Q: An isoleucine on a helix sits at the heart of this site on the anti-sigma B factor antagonist from Gammaproteobacteria.

The target is: MNEINNDREVMSFEGDMTIYTAESIKQDLFSEISKKKHIDVDLSDVSEFDTAGFQALIFGKKYASDSGIELRICGASEAVSEVFQLYGMSDVLESHHES

The starting nanobody is: QVQLQESGGGLVQAGGSLRLSCAASGTFGIILIMGWYRQAPGKEREFVATINIFGGAKYADSVKGRFTISRDNAKNTVYLQMNSLKPEDTAVYYCAVNLLDTRRLRLIRGYWGQGTQVTVSS

In silico complex, binder last:
């Protein structure tokens, strides 16, 4: 409904995306989505990642979708990839989705 | 608590197209993966296609290049565009979802629809 800026923003995370940081990460994602720019999330430098980190990304993706904002994952460390594999979503990280 | 409503099935000539839709309604979760499975008479249910919340799609080899899955996350709806249909595609098509329960973290629940018949005649 509202006009969306077609520019994309890269949002990079590093260090821990775990139960101890997940709420902060979620709030950072929500804040960035509120700027009405499409987002590429780069997780290449994330050293620790657990299911709470994954769920923060899922909440961010849902919020983006509800707001008309495209959120893509454009890079992932091994720690991130292992958790995505547990959820059956490793294909998100292995291929650059063509559409 | 999740209800799945399939639509779009029917009878079509070989070489034709159909678009299936499945809308999920209900409460208390985020749908991680939506997909389609099919079952022909006398056969086991088989995988057709899935799409995850980030848009990553997987297809059975038998439908690659002919079927396209997509989803609208805001509407909790998955679509299957079926082109170049063959008689071998005749089956009941079932919508399926895996849901992350927002009240109980790490709990994933699976749900199936009632199915919609697709019949492809020669």
């Amino acid at each position: 409904m509202n006009e969306i800026n077609n520019d994309r923003e890269v949002m990079s995370f590093e260090g821990d995306m775990t139960i101890y940081t997940a709420e902060s990460i979620k709030q950072d994602l929500f804040s960035e989505i509120s700027k009405k720019k499409h987002i590429d999330v780069d997780l290449s430098d994330v050293s620790e990642f657990d299911t709470a980190g994954f769920q923060a990304l899922i909440f961010g993706k849902k919020y983006a979708s509800d707001s008309g904002i495209e959120l893509r994952i454009c890079g992932a460390s091994e720690a991130v990839s292992e958790v995505f594999q547990l959820y059956g979503m490793s294909d998100v990280l292995e291929s650059h989705h063509e559409s | 608590q999740v209800q799945l409503q399939e639509s779009g099935g029917g009878l079509v000539q070989a070489g034709g197209s159909l678009r299936l839709s499945c809308a999920a309604s209900g409460t208390f979760g985020i749908i991680l993966i939506m997909g389609w499975y099919r079952q022909a008479p006398g056969k086991e249910r088989e995988f057709v296609a899935t799409i995850n919340i980030f848009g990553g799609a997987k297809y059975a080899d038998s439908v690659k290049g002919r079927f396209t899955i997509s989803r609208d996350n805001a509407k909790n709806t998955v679509y299957l565009q079926m082109n170049s249909l063959k008689p071998e595609d005749t089956a009941v098509y079932y919508c399926a979802v895996n849901l992350l329960d927002t009240r109980r973290l790490r709990l994933i629940r699976g749900y199936w629809g009632q199915g919609t018949q697709v019949t492809v005649s020669s």

How do they meet, numbering each chain sequentially rather than by antibody convention?

A: That residue, target Ile58, touches binder Ile30 and Leu32 in CDR1 and Ile53 and Phe54 in CDR2. CDR3 reaches target Gln55, Phe59 and Tyr87. However plausible, all structures and binding outcomes here are computed, not measured.

Q: With this as the parent sequence, is the L100P and L105I variant a stronger or weaker binder?

A: A much weaker one, by prediction. Both binder leucines rest against target Gln55, and the variant has no reliable pose. Proline may distort CDR3, but neither edit is isolated.

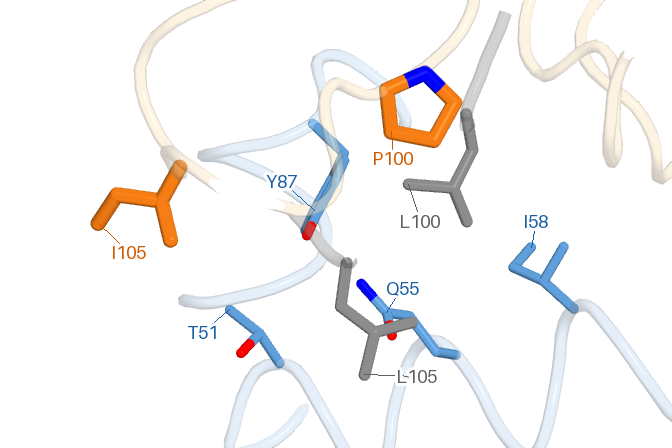
L100P and L105I are overlaid on the parent pose, with old side chains gray, new ones orange, and target Thr51, Gln55, Ile58 and Tyr87 blue. Each close-up shows one of several predicted models, with close polar atoms joined by dashes; the description keeps to bonds found in a majority of the models.

Q: What is the net effect of I30N with L32K?

A: A large predicted loss in binding. Binder Ile30 covers target Ile58, Phe59 and Lys62, with Leu32 also on Ile58. No convincing pose emerges, perhaps because polar side chains suit this greasy patch poorly.

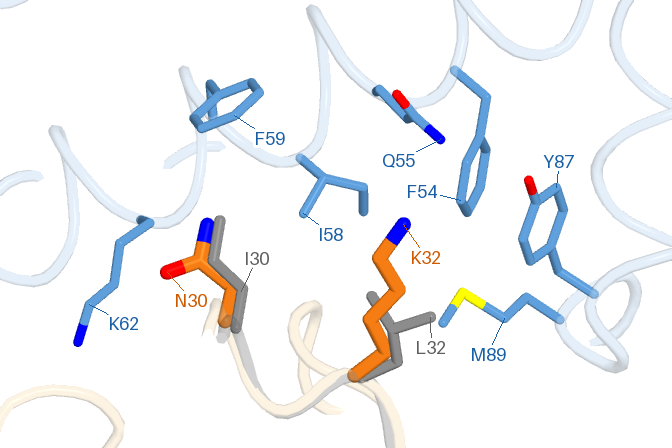
I30N and L32K are overlaid on the parent pose near target Ile58, Phe59 and Lys62.

Q: Is I30L with L100F neutral for binding?

A: No, it is predicted to be beneficial, and both edits carry forward. Binder Leu30 keeps the isoleucine's partners, while Phe100 reaches beyond target Gln55 to Thr51, Phe54 and Tyr87. Binder Leu32 and Ile33 gain packing, though Lys58 loses a hydrogen bond and Ile108 leaves target Tyr87. The ring's broader coverage plausibly helps, but the edits come together.

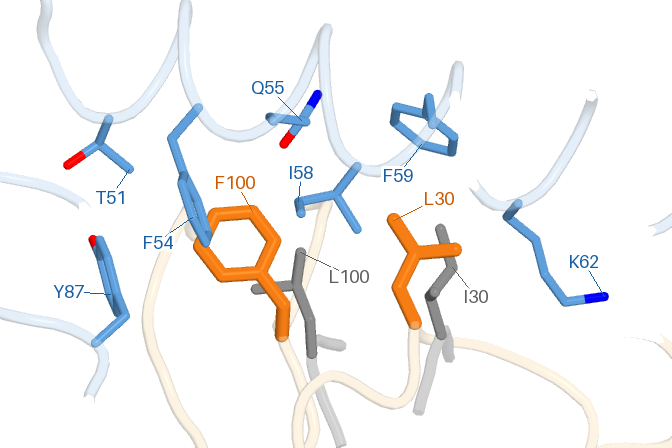
I30L and L100F appear with target Phe54, Gln55, Ile58 and Tyr87.

Q: Does N52L with I53F raise, lower or preserve binding?

A: It sharply lowers predicted binding. Binder Asn52 lies against target Met89, and Ile53 against target Ile58 and Lys61. The variant cannot be placed confidently; crowding is one possible cause.

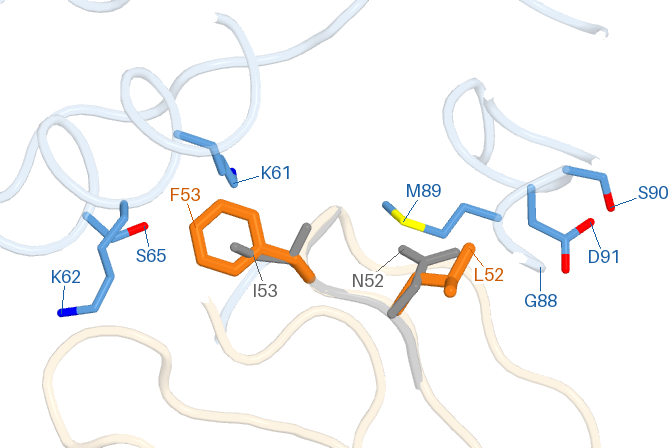
N52L and I53F are overlaid on the parent pose near target Lys61 and Met89.

Q: What do L30I and L32F mean for target engagement?

A: Probably far weaker engagement, with no dependable pose predicted. Isoleucine already fits binder position 30 in the starting design, so suspicion falls on the ring replacing Leu32 against target Phe54, Ile58 and Met89.

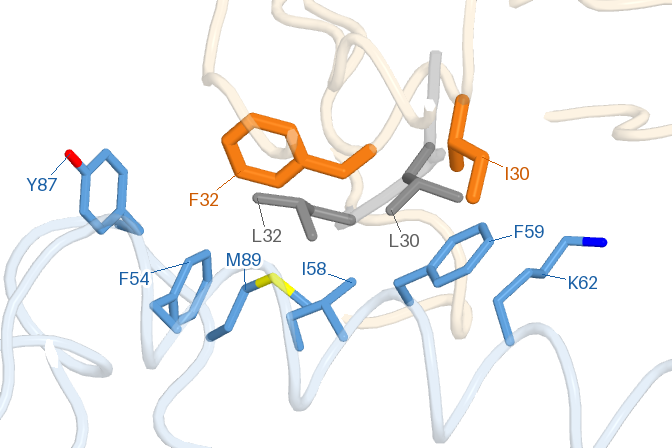
L30I and L32F appear with target Phe54, Ile58 and Met89.

Q: Is the L32I variant stronger or weaker than the parent sequence?

A: Stronger, as modelled, and the edit is kept. Binder Ile32 retains target Ile58 and Met89 but gives up target Phe54. Its different branching may fit better, though the contacts alone do not explain the gain.

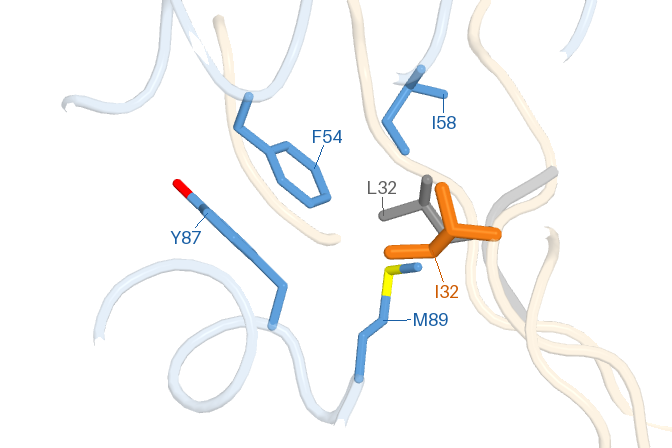
L32I appears with target Phe54, Ile58, Tyr87 and Met89.

Q: What is the net effect of L105R with L107I?

A: A large loss in computed binding. In the parent sequence, Leu105 meets target Thr51 and Gln55, and Leu107 meets target Tyr87. The variant lacks a trustworthy pose, and either edit could be responsible.

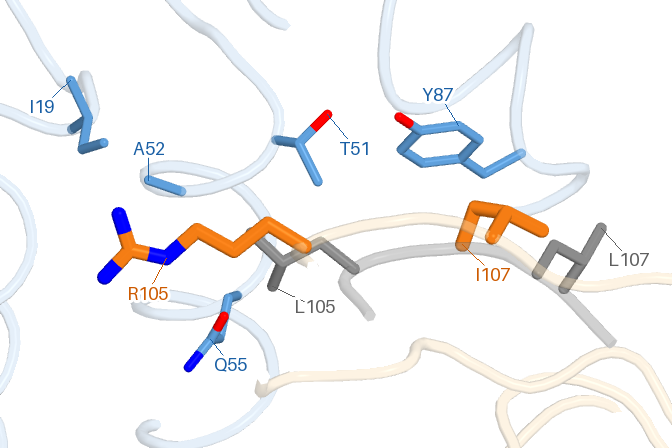
L105R and L107I appear with target Thr51, Gln55 and Tyr87.

Q: Is I53M with L105S a neutral change?

A: No, it is predicted to be highly detrimental, leaving the pose uncertain. Flexible methionine may fit target Ile58 and Lys61 less snugly than isoleucine, while serine may be too short to cover target Thr51 and Gln55.

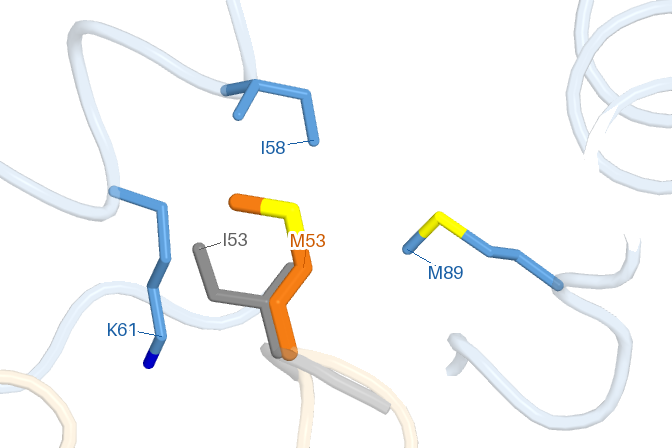
I53M is overlaid on the parent pose near target Ile58, Lys61 and Met89.

Q: Does L105R alone raise, lower or preserve binding?

A: It greatly lowers modelled binding. Binder Leu105 sits against target Thr51 and Gln55, whereas arginine yields no reliable pose. This edit suffices to harm this parent sequence, possibly by adding positive charge between binder Arg104 and Arg106.

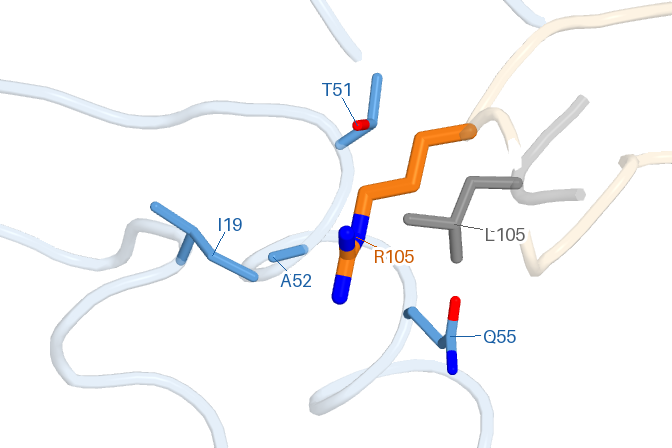
L105R appears with target Ile19, Thr51, Ala52 and Gln55.

Q: What should L30M with I32P do to engagement?

A: Far weaker engagement is expected. Binder Leu30 and Ile32 both touch target Ile58, and their replacements give no clear pose. Proline might bend CDR1 unfavorably, though methionine's share is unknown.

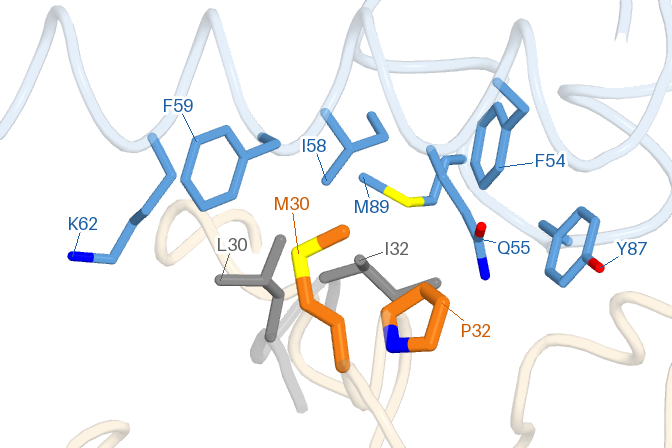
L30M and I32P appear with target Ile58, Phe59 and Met89.

Q: Do F54N and L105Y make a stronger or weaker binder?

A: A far weaker one in the predictions, with no settled pose. Binder Phe54 nestles among target Ile58, Lys61, Ile73, Phe84, Met89 and Val92. Small, polar asparagine probably cannot fill that largely hydrophobic pocket, and tyrosine at binder position 105 may also hurt.

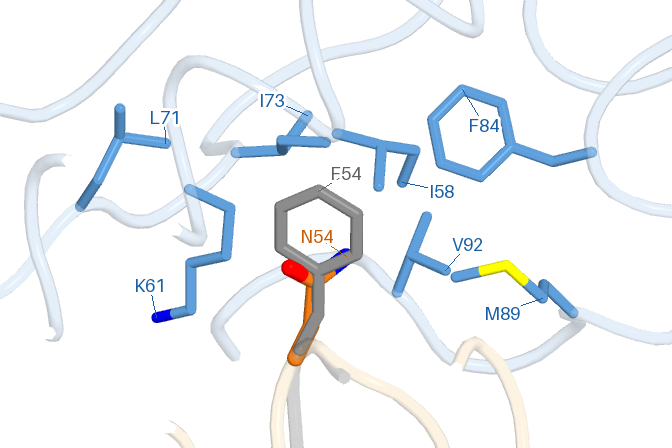
F54N is overlaid on the parent pose near target Ile73, Phe84, Met89 and Val92.

Q: What is the net effect of L30F?

A: A net loss in predicted binding. Binder Phe30 still touches target Ile58, Phe59 and Lys62, but binder Ile32 loses Ile58. The larger ring may shift the interface, and new contacts, including binder Phe54 with target Leu57 and Leu71, apparently do not compensate.

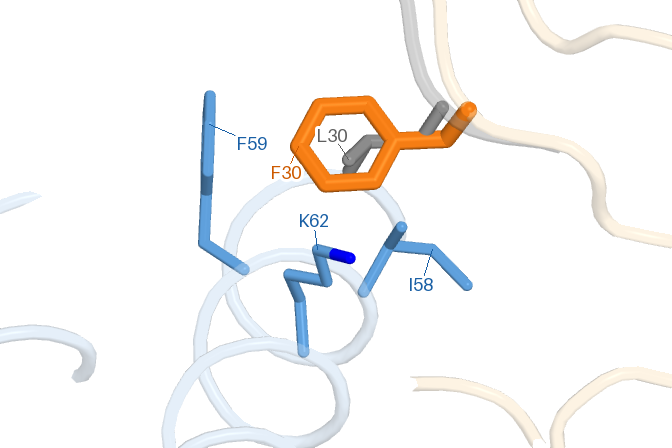
L30F appears with target Ile58, Phe59 and Lys62.

Q: Is L30G with I53V neutral?

A: No, it is computed to be very detrimental, and no firm pose emerges. Both edits trim binder side chains that touch target Ile58, presumably leaving its helix less well covered.

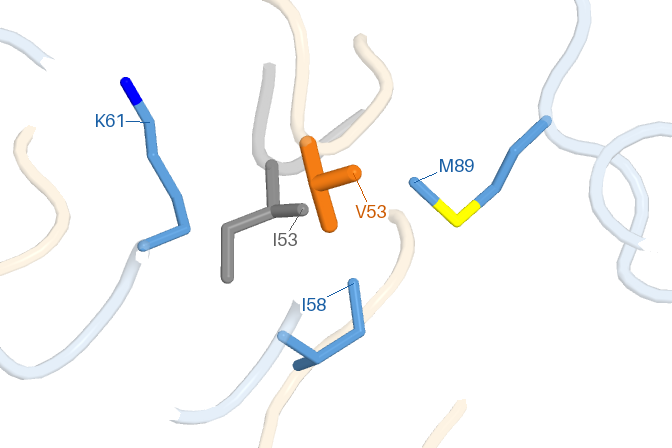
I53V is overlaid on the parent pose near target Ile58, Lys61 and Met89.

Q: Does L30D with I32E raise, lower or preserve binding?

A: It lowers predicted binding steeply, leaving no credible pose. Binder Leu30 and Ile32 together cover target Ile58, Phe59 and Met89. Burying carboxylates there is probably costly, even with target Lys62 nearby.

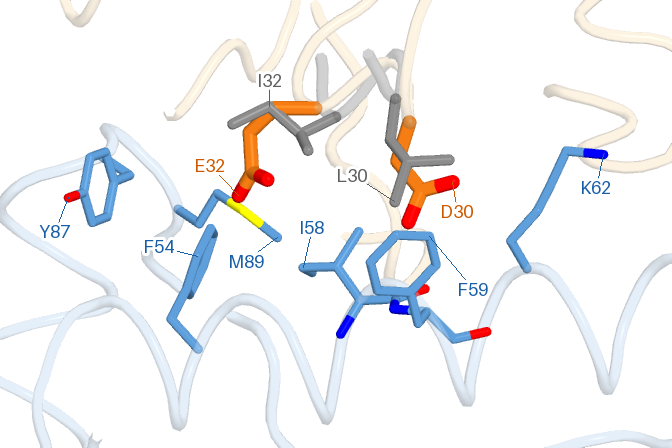
L30D and I32E are overlaid on the parent pose near target Ile58, Lys62 and Met89.

Q: What consequence do F100S and L107I have for engagement?

A: Much weaker engagement is expected, with the pose unresolved. Binder Phe100 and Leu107 both lean on target Tyr87. Serine probably also forfeits the ring's packing against target Thr51, Phe54 and Gln55, though the two edits' effects cannot be separated.

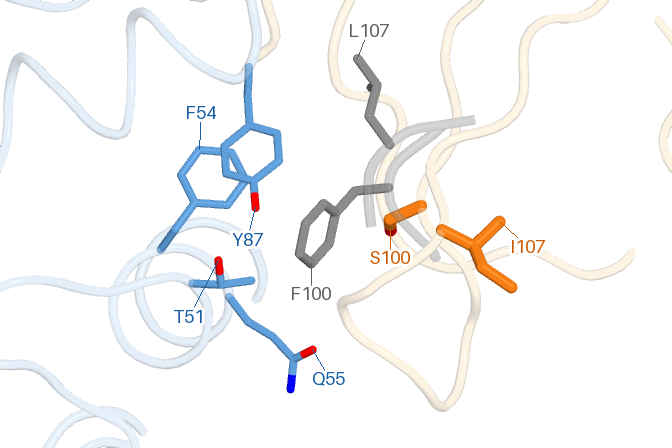
F100S and L107I are overlaid on the parent pose near target Phe54, Gln55 and Tyr87.

Q: Is the L30I and R106E variant stronger or weaker?

A: Stronger, by prediction, and it becomes the parent sequence. Binder Ile30 keeps target Ile58, Phe59 and Lys62, while neither arginine nor glutamate at binder position 106 touches the target consistently. The contacts leave the gain unexplained; reduced positive charge in CDR3 is one possibility.

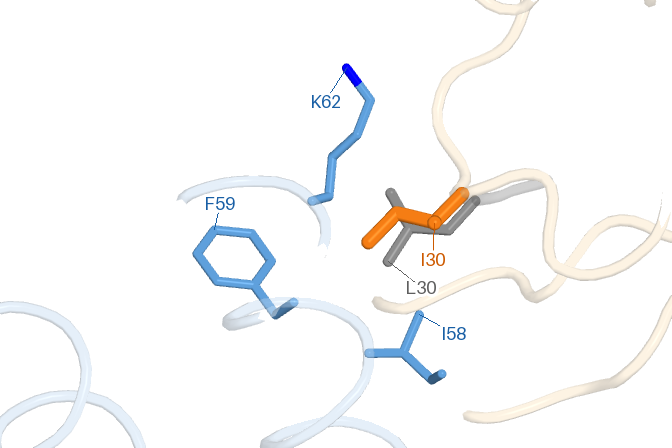
L30I appears with target Ile58, Phe59 and Lys62.

Q: What is the net effect of R104S with L105R?

A: A net gain in predicted binding, and both edits stay. Binder Arg105 keeps target Thr51 and Gln55, adds Ala52, and forms a backbone hydrogen bond with target Tyr87. Binder Ile32 also gains Tyr87, while Ile53, Phe100 and Thr102 shed some packing. Binder position 104 makes no lasting contact either way. Since L105R is harmful between two arginines, its acceptance here may reflect the replacement of those neighbors.

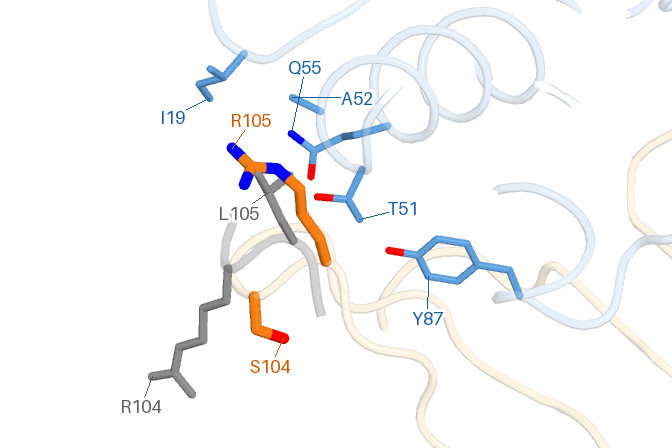
R104S and L105R appear with target Thr51, Ala52, Gln55 and Tyr87.

Q: Is F100I with T102R neutral?

A: No, it is modelled as strongly detrimental. Binder Ile100 keeps target Gln55 and Tyr87 but loses target Phe54, and Arg102 only grazes target Phe59, where threonine sits closely. Binder Arg105 also loses target Thr51 and Ala52, and its backbone hydrogen bond moves from Tyr87 to Gln55, suggesting that CDR3 shifts.

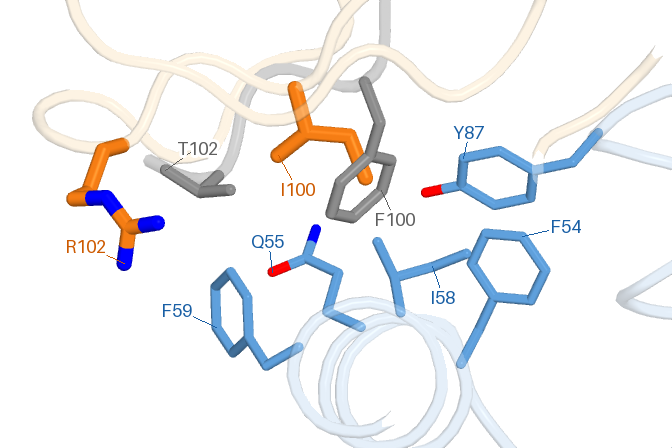
F100I and T102R appear with target Phe54, Gln55, Phe59 and Tyr87.

Q: Which design is best overall?

A: The one carrying L32I, L100F, R104S, L105R and R106E, with position 30 back at isoleucine. It is predicted to bind far better than the start, with a confidently modelled interface.

Its sequence is: QVQLQESGGGLVQAGGSLRLSCAASGTFGIIIIMGWYRQAPGKEREFVATINIFGGAKYADSVKGRFTISRDNAKNTVYLQMNSLKPEDTAVYYCAVNLFDTRSRELIRGYWGQGTQVTVSS

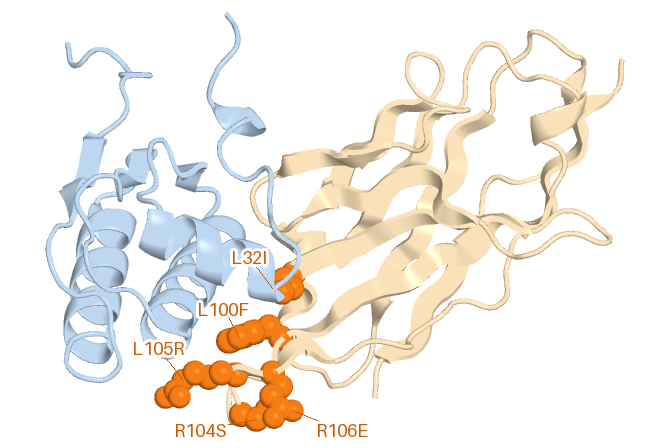
The whole final complex shows the target in pale blue and the binder in pale orange, with side chains that differ from the start as orange spheres.

Q: What does this target want from a binder?

A: The predictions favor medium-sized, branched hydrophobic residues at binder positions 30 and 32, covering target Ile58, Phe59 and Met89. They favor phenylalanine at binder position 54, in the pocket by target Phe84, and at binder position 100, against target Phe54 and Tyr87. Binder Asn52, Ile53, Thr102 and Leu107 seem worth keeping, though they change only in paired edits. Binder position 105 suits leucine, or arginine once the flanking arginines are gone.

The predictions disfavor variants with charged, polar or aromatic residues at binder positions 30 and 32, prolines in the contacting loops, smaller replacements for the two rings, or a run of arginines at 104 to 106.